# Substitutions in a minibinder against a helix-hairpin-helix protein

The binder covered a surface on which a loop containing proline and glycines runs between helical segments bearing lysine, arginine and glutamate. Such a patch offers exposed backbone in the middle and long, charged side chains at the edges. It belongs to the target, a helix-hairpin-helix DNA-binding motif class 1 domain-containing protein from Pseudomonadota.

Target sequence: MASTRERASTREKTSTTNKAPTKKTLKAVKVNQATWQELAQSLPGIGEKRARAIVDYRKKNGKFKKADDLLNIPGIGEKILREMKPYLKI

Starting minibinder of 63 residues: SFYDRLLRLFNNFKRLVRQGASKRTLRDAYDEFSDIFYNADYGSADASDLLQEYHDLYKKYVR

Here is the predicted structure of the unmutated complex.
Amino acid sequence: MASTRERASTREKTSTTNKAPTKKTLKAVKVNQATWQELAQSLPGIGEKRARAIVDYRKKNGKFKKADDLLNIPGIGEKILREMKPYLKI
Amino acid sequence: SFYDRLLRLFNNFKRLVRQGASKRTLRDAYDEFSDIFYNADYGSADASDLLQEYHDLYKKYVR
């Protein structure tokens, strides 16, 4: 009667904890396609207000062509742009 | 008031422009204003208009 349960521990469980992101694009967000929620989650220093401003600008003025285009958004300065650039995809 | 604080920062930026301050100094001033604006509660139409005016002037002299 003993030991029947010990066999189950040597079988690899089928439940996958695939939390190993091996992708090279760490947290990068596509600025032309992302929702404001995705921008706020992915970009350092970008809260809800700035994220919504990015989306609103994109809707009004068209897609961003380069990262420096974000400087055209009121309240996006050079410091915060420099901090977000590594996480930004055009 | 919060608006008066923003207005004083903007007036200081205009003074710095007239005095020929470096682009780095002008960028730092704009960054400070922008952070104060965005860290506050959702603002009034007056505050938003001030941000737009500041941004337009900033683009003219810094970018």

All structures and binding effects described here were inferred by computation, and none was measured. Each round applied one or more substitutions to the parent, meaning the best design up to that point. Target residues are identified as such, and all others belong to the binder.

## Round 1: L51->E

The L51->E variant was set against the parent, and its predicted binding was far inferior. L51, in helix 3, had rested against target P74, whereas the variant could not be placed reliably on the target. A charged carboxylate was probably a poor partner for the nonpolar proline ring.

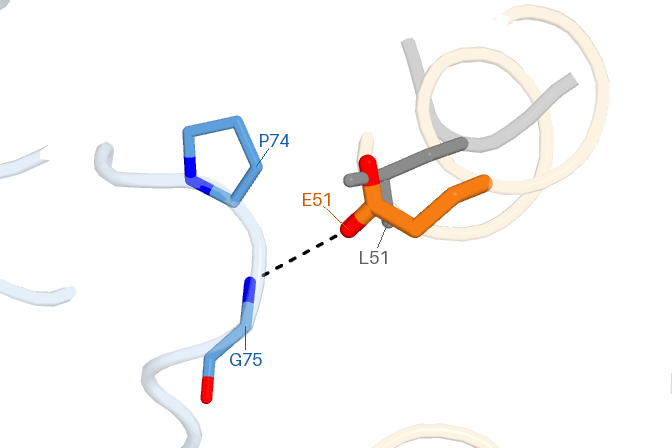
L51->E beside target P74 and G75, with the old side chain in gray, the new one in orange and target residues in blue. Here and below, any dashes link polar atoms that lie close in one sampled model; some don't hold up in repeat predictions, and the text doesn't count them.

## Round 2: S34->V, Y42->F and Q52->G

Binding was modelled for S34->V, Y42->F and Q52->G, which together hurt it severely. In the parent, S34 of helix 2 lay against target G75, while Y42 and Q52 grazed target K49 and P74, respectively. No dependable arrangement emerged for the variant. Branched valine may have crowded the target loop, or glycine may have loosened helix 3, but these effects were not separated.

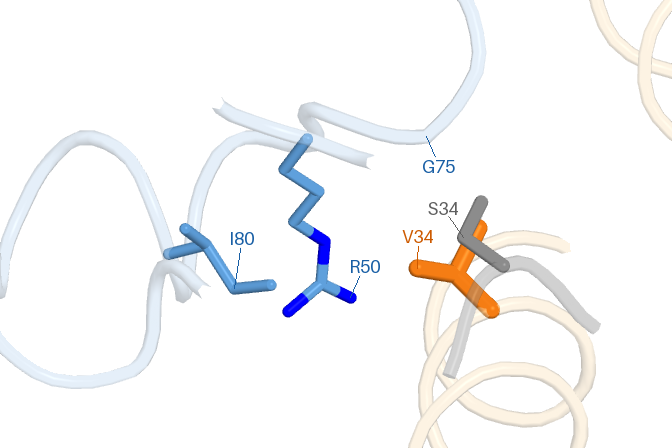
S34->V with target R50, G75 and I80.

## Round 3: Y42->N

The Y42->N variant was predicted to bind about as well as the parent and was not kept. Glancing contact between this loop position and target K49 became a backbone hydrogen bond. Meanwhile, R63 lost its packing against target L71 and its hydrogen bond to target N72, so gain and loss may have cancelled.

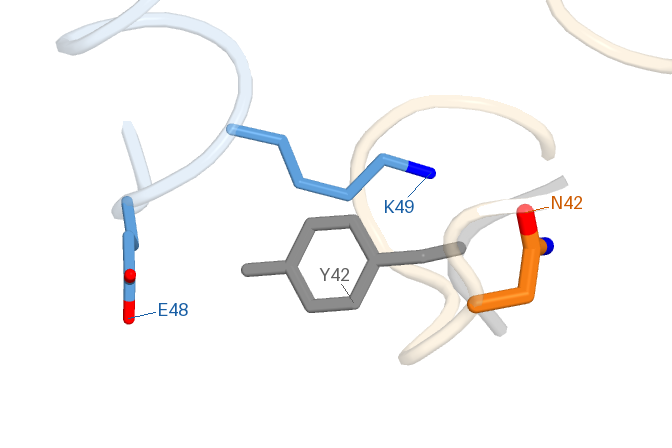
Y42->N with target E48 and K49.

## Round 4: Y30->L

Under Y30->L, interaction with the target was predicted to be strongly disfavoured. Y30, in helix 2, had hydrogen-bonded to the backbone of target G75 and lain against target G77, and the variant had no well-defined binding mode. Glycines leave the backbone accessible to a flat ring and a hydroxyl, and leucine presumably could replace neither.

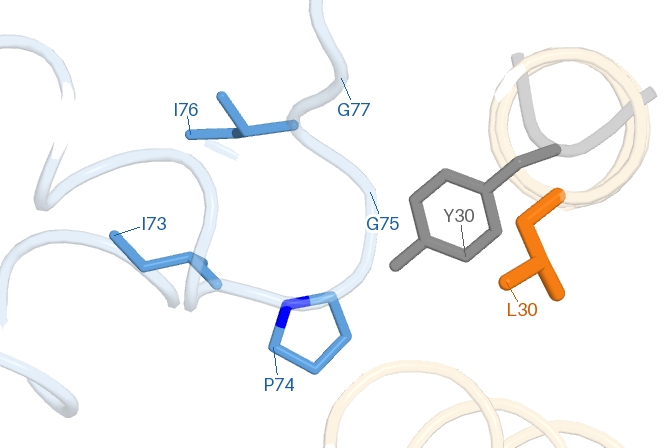
Y30->L with the target loop from I73 to G77.

## Round 5: Y38->L, A40->W and L51->I

The variant carrying Y38->L, A40->W and L51->I was comparable to the parent in computed binding and was not kept. Y38 had packed against target K49, R50 and G75 and hydrogen-bonded to the backbone of target P74. The binder now shifted, and L38 met target G45 instead. W40 leaned on target K49 where A40 had made a backbone hydrogen bond, and I51 preserved the contact with target P74.

F37 and Y42 gained packing against target G75 and G47, respectively, while S34 left target G75 and D35 lost its salt bridge to target R50. The new contacts apparently offset the lost ones.

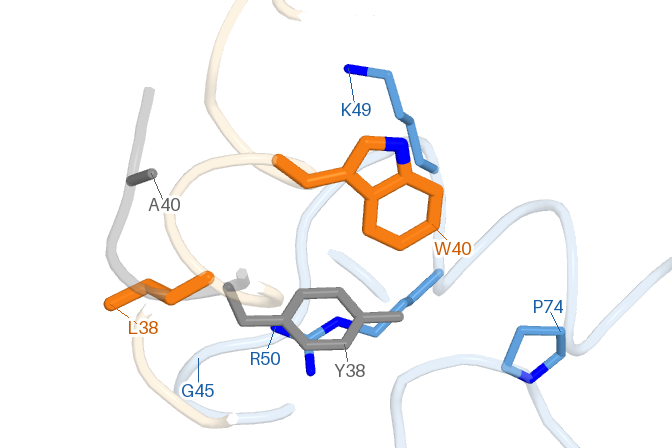
Y38->L and A40->W with target G45, K49, R50 and P74, the old binder superimposed on the new pose.

## Round 6: S34->R, F37->Y and K59->L

Together, S34->R, F37->Y and K59->L greatly hurt predicted binding. S34 had sat against target G75, F37 had made a backbone hydrogen bond with target K49, and K59 had brushed target N72. The variant's placement was uncertain. Arginine may have been too large for the space beside the target loop, although the other substitutions could also have been responsible.

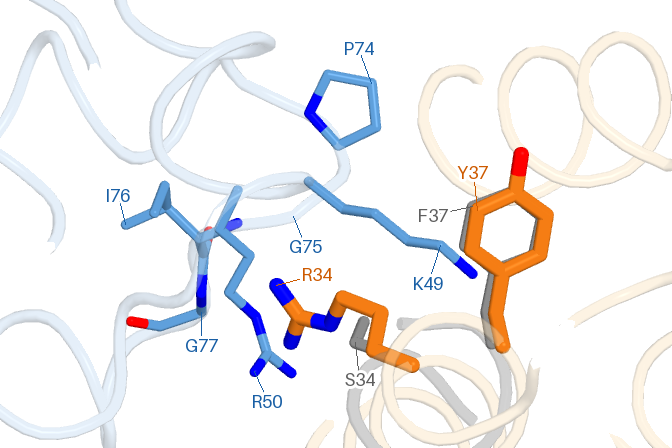
S34->R and F37->Y with target K49, R50 and P74 to G77.

## Round 7: Y38->D

The Y38->D variant was predicted to be a weaker binder than the parent. Tyrosine had spanned target K49, R50 and G75 while bonding to the backbone of target P74, and no reliable complex was obtained with aspartate. A negative charge might seem suited to these basic neighbours, but so short a side chain probably could not reproduce the ring's packing or reach.

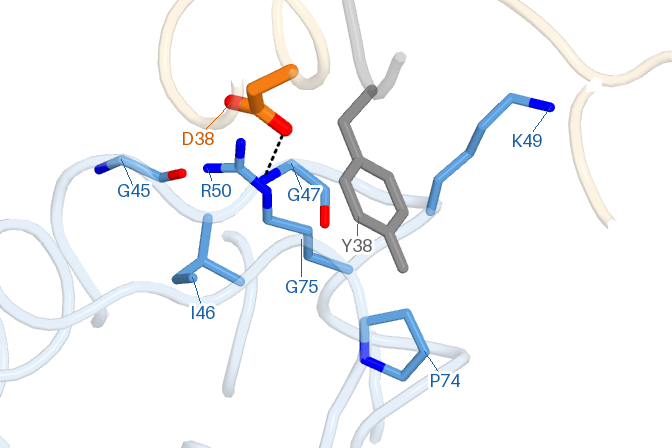
Y38->D with target G45 to G47, K49, R50, P74 and G75.

## Round 8: D41->E

Under D41->E, the modelled interaction was essentially unaffected, and the starting design remained the parent. D41, in the binder's loop, had only skimmed target K49, and glutamate made no lasting contact. The substitution preserved the charge at a position that seemed to contribute little directly.

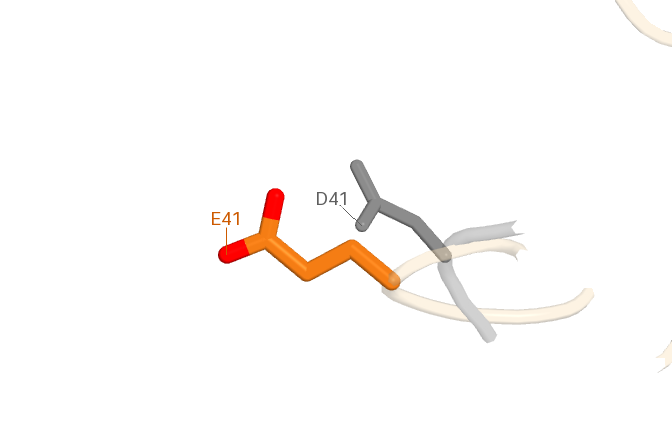
D41->E, with no target residue near enough to be drawn.

## Round 9: S34->G

Set against the parent, the S34->G variant showed far superior predicted binding and became the new parent. Serine had pressed against target G75, whereas glycine only lightly touched target R50 and G75. The salt bridge from R27 to target E78 was also lost, so the gain was not obvious from these contacts.

Glycine usually costs a helix some stability, but removing the side chain may have let helix 2 settle more comfortably against the target loop. This reading fits the poor results with valine and arginine, though neither was tested alone.

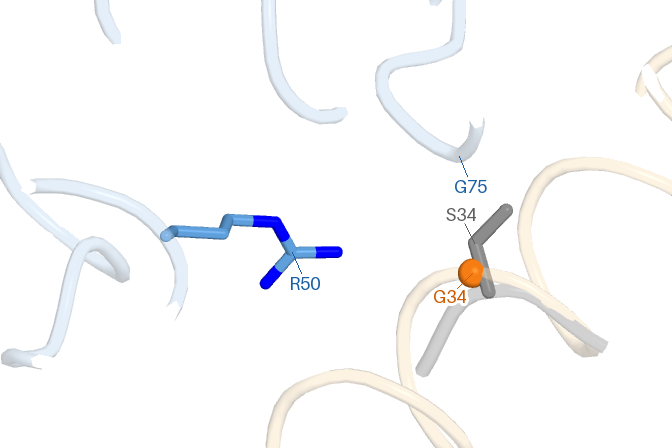
S34->G with target R50 and G75.

## Round 10: G43->D

Binding was computed for G43->D, which helped it, and the substitution was carried forward alongside S34->G. Neither residue at this loop position held a steady contact with the target, but the salt bridge from R27 to target E78 returned. Aspartate may have restrained the loop or complemented the target's positive charge from a distance.

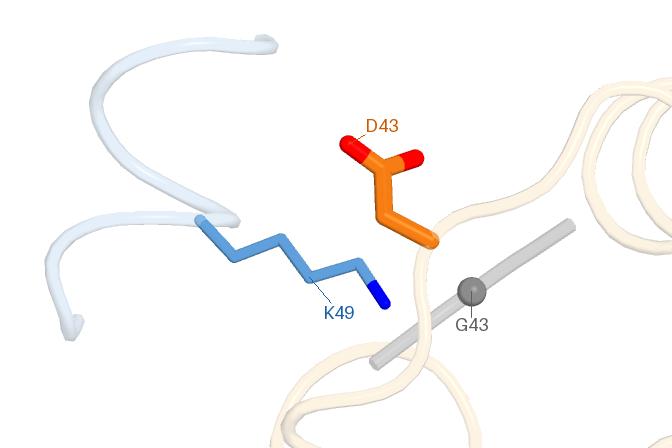
G43->D with target K49.

## Round 11: Y38->F

The Y38->F variant was modelled as a far weaker binder than the parent. Phenylalanine still lay against target K49, R50 and G75, but lost the contact with target A53 and the hydrogen bond to the backbone of target P74. D31 also parted from target K79. Since only a hydroxyl was removed, that group probably anchored the ring in this binding mode.

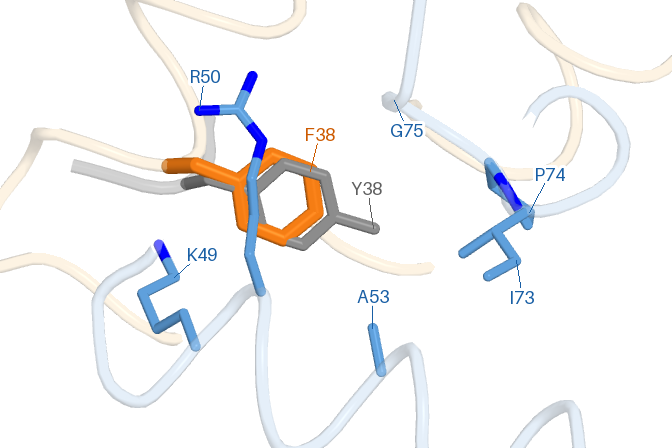
Y38->F with target K49, R50, A53 and I73 to G75.

## Round 12: A45->P

With A45->P, interaction with the target was predicted to be about the same, and the parent was retained. Neither alanine nor proline engaged the target consistently. Proline often disrupts helices, but its location near the beginning of helix 3 may have made it tolerable.

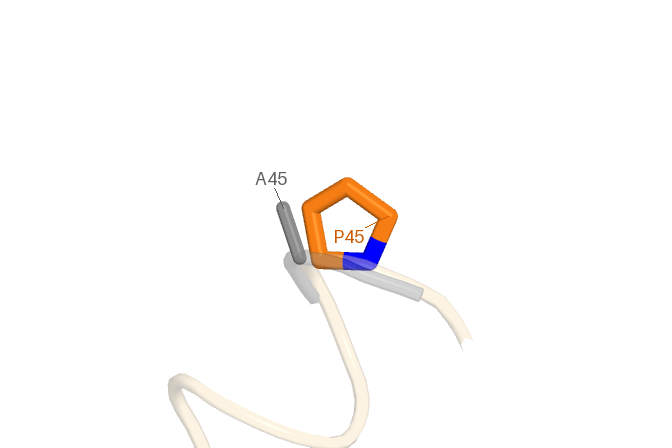
A45->P, with no target residue within drawing range.

## Round 13: Y38->W

The Y38->W variant was compared with the parent, and its computed binding was far inferior. Tryptophan kept the packing against target K49, R50, A53 and G75, as well as a hydrogen bond to the backbone of target P74. A40 gained a backbone hydrogen bond with target K49, while F37 stopped packing against that lysine. These modest changes did not readily explain so large a decline, though the bulkier ring may have strained the fit.

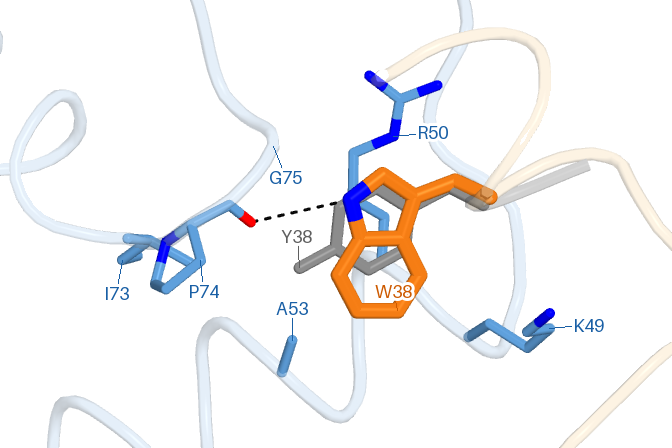
Y38->W with target K49, R50, A53 and I73 to G75.

## Round 14: F37->L, L51->V and Q52->S

Binding was modelled for F37->L, L51->V and Q52->S, which jointly caused a large decline. F37 had both packed against target K49 and made a backbone hydrogen bond with it, whereas leucine merely grazed target R50 and G75. V51 scarcely reached target P74, and S52 lost the faint contact that glutamine had made there. Smaller side chains probably thinned the interface on both helices, but no single substitution could be blamed.

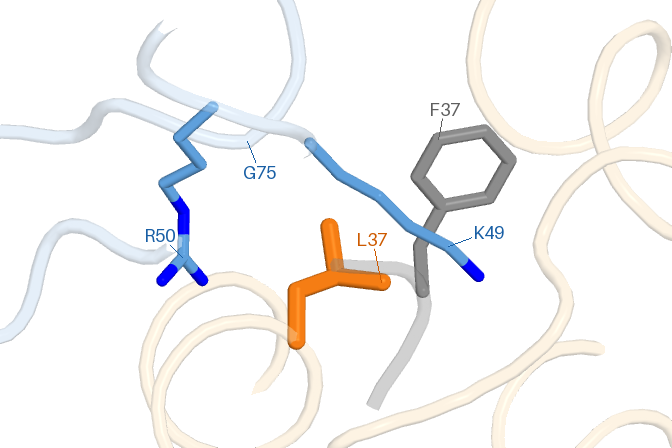
F37->L with target K49, R50 and G75.

## Round 15: Y30->A

The Y30->A variant was predicted to bind far more weakly than the parent. Y30 had covered target G75 and G77 and hydrogen-bonded to the backbone of the former, and with alanine no convincing complex emerged. Together with the leucine result, this suggested that an aliphatic residue could not stand in for tyrosine here.

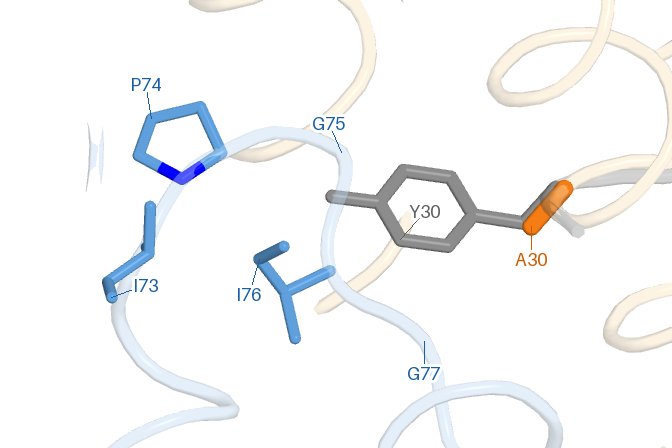
Y30->A with target I73 to G77, the variant superimposed on the earlier design's pose.

## Round 16: L51->F

Under L51->F, the computed interaction was heavily disfavoured. Leucine had fitted against target P74, while the phenylalanine variant could not be positioned with confidence. Hydrophobicity alone therefore seemed insufficient, and the larger, rigid ring may not have fitted beside the proline.

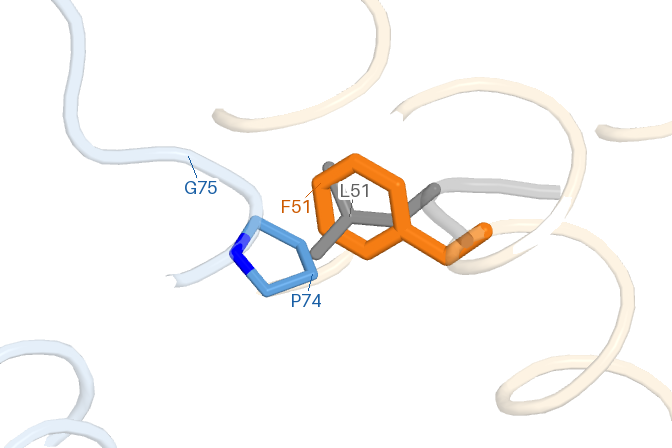
L51->F with target P74 and G75.

## Round 17: K59->I

The K59->I variant was practically indistinguishable from the parent in predicted binding and was not kept. K59 had no persistent target contact in this parent, and isoleucine only brushed target L71 and N72. Such marginal contact at the edge of the site apparently added little.

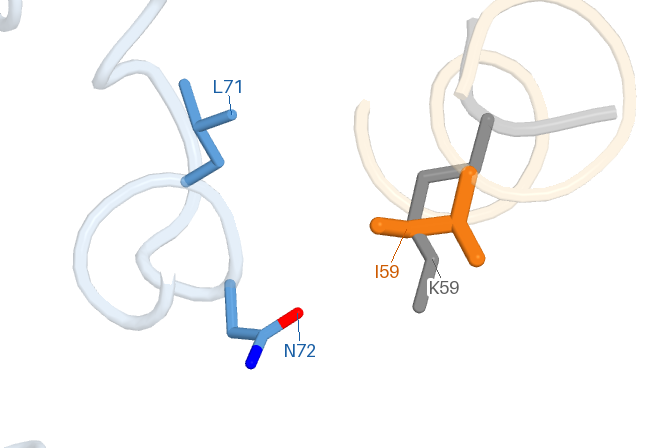
K59->I with target L71 and N72.

## Round 18: D28->A, Q52->Y and R63->Q

In combination, D28->A, Q52->Y and R63->Q helped predicted binding, and all were carried forward. Y52 packed against target P74, which glutamine had hardly reached. Position 28 had no steady contact before or after, and Q63 lightly touched target L71 where R63 had by then held no lasting contact. Aromatic rings pair well with proline, making Y52 a plausible contributor, but its effect was not isolated.

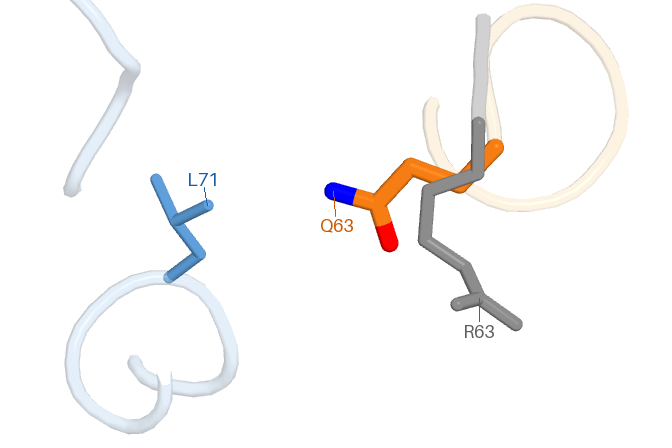
R63->Q with target L71.

## The design with D28->A, S34->G, G43->D, Q52->Y and R63->Q

The best design overall had this sequence: SFYDRLLRLFNNFKRLVRQGASKRTLRAAYDEFGDIFYNADYDSADASDLLYEYHDLYKKYVQ

It was predicted to bind far better than the starting design, and its interface was modelled with confidence.

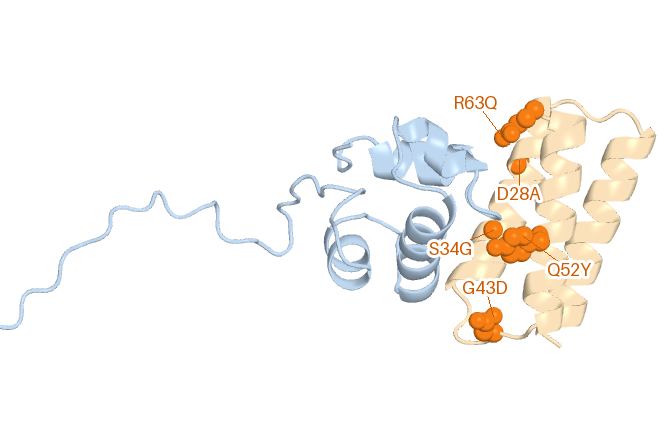
The whole final complex, with the target in pale blue, the binder in pale orange and side chains that differ from the start as orange spheres.

## What the target wants from a binder

The predictions favoured a close fit around the target loop from P74 to G77. Tyrosines at binder positions 30 and 38 combined ring packing with hydrogen bonds to its backbone, and glycine between them at position 34 appeared to leave room for it. Against target P74, the preferred design placed a medium-sized aliphatic residue, L51, together with the rings of Y52 and H55, the latter also bonding to the backbone of target N72.

At the edges, F37 packed against target K49, and D31 met target K79 and the backbone of target E78. Complementary charges paired R27 with target E78 and D35 with target R50, although neither pair was tested by direct substitution.

The predictions argued against aliphatic residues at position 30, glutamate or phenylalanine at 51 and, less certainly, bulk at 34. At position 38 even phenylalanine and tryptophan were disfavoured, and leucine was tolerated in a shifted complex with other substitutions present. Overall, they favoured keeping Y30, Y38 and L51, with minimal bulk where helix 2 crosses the target loop.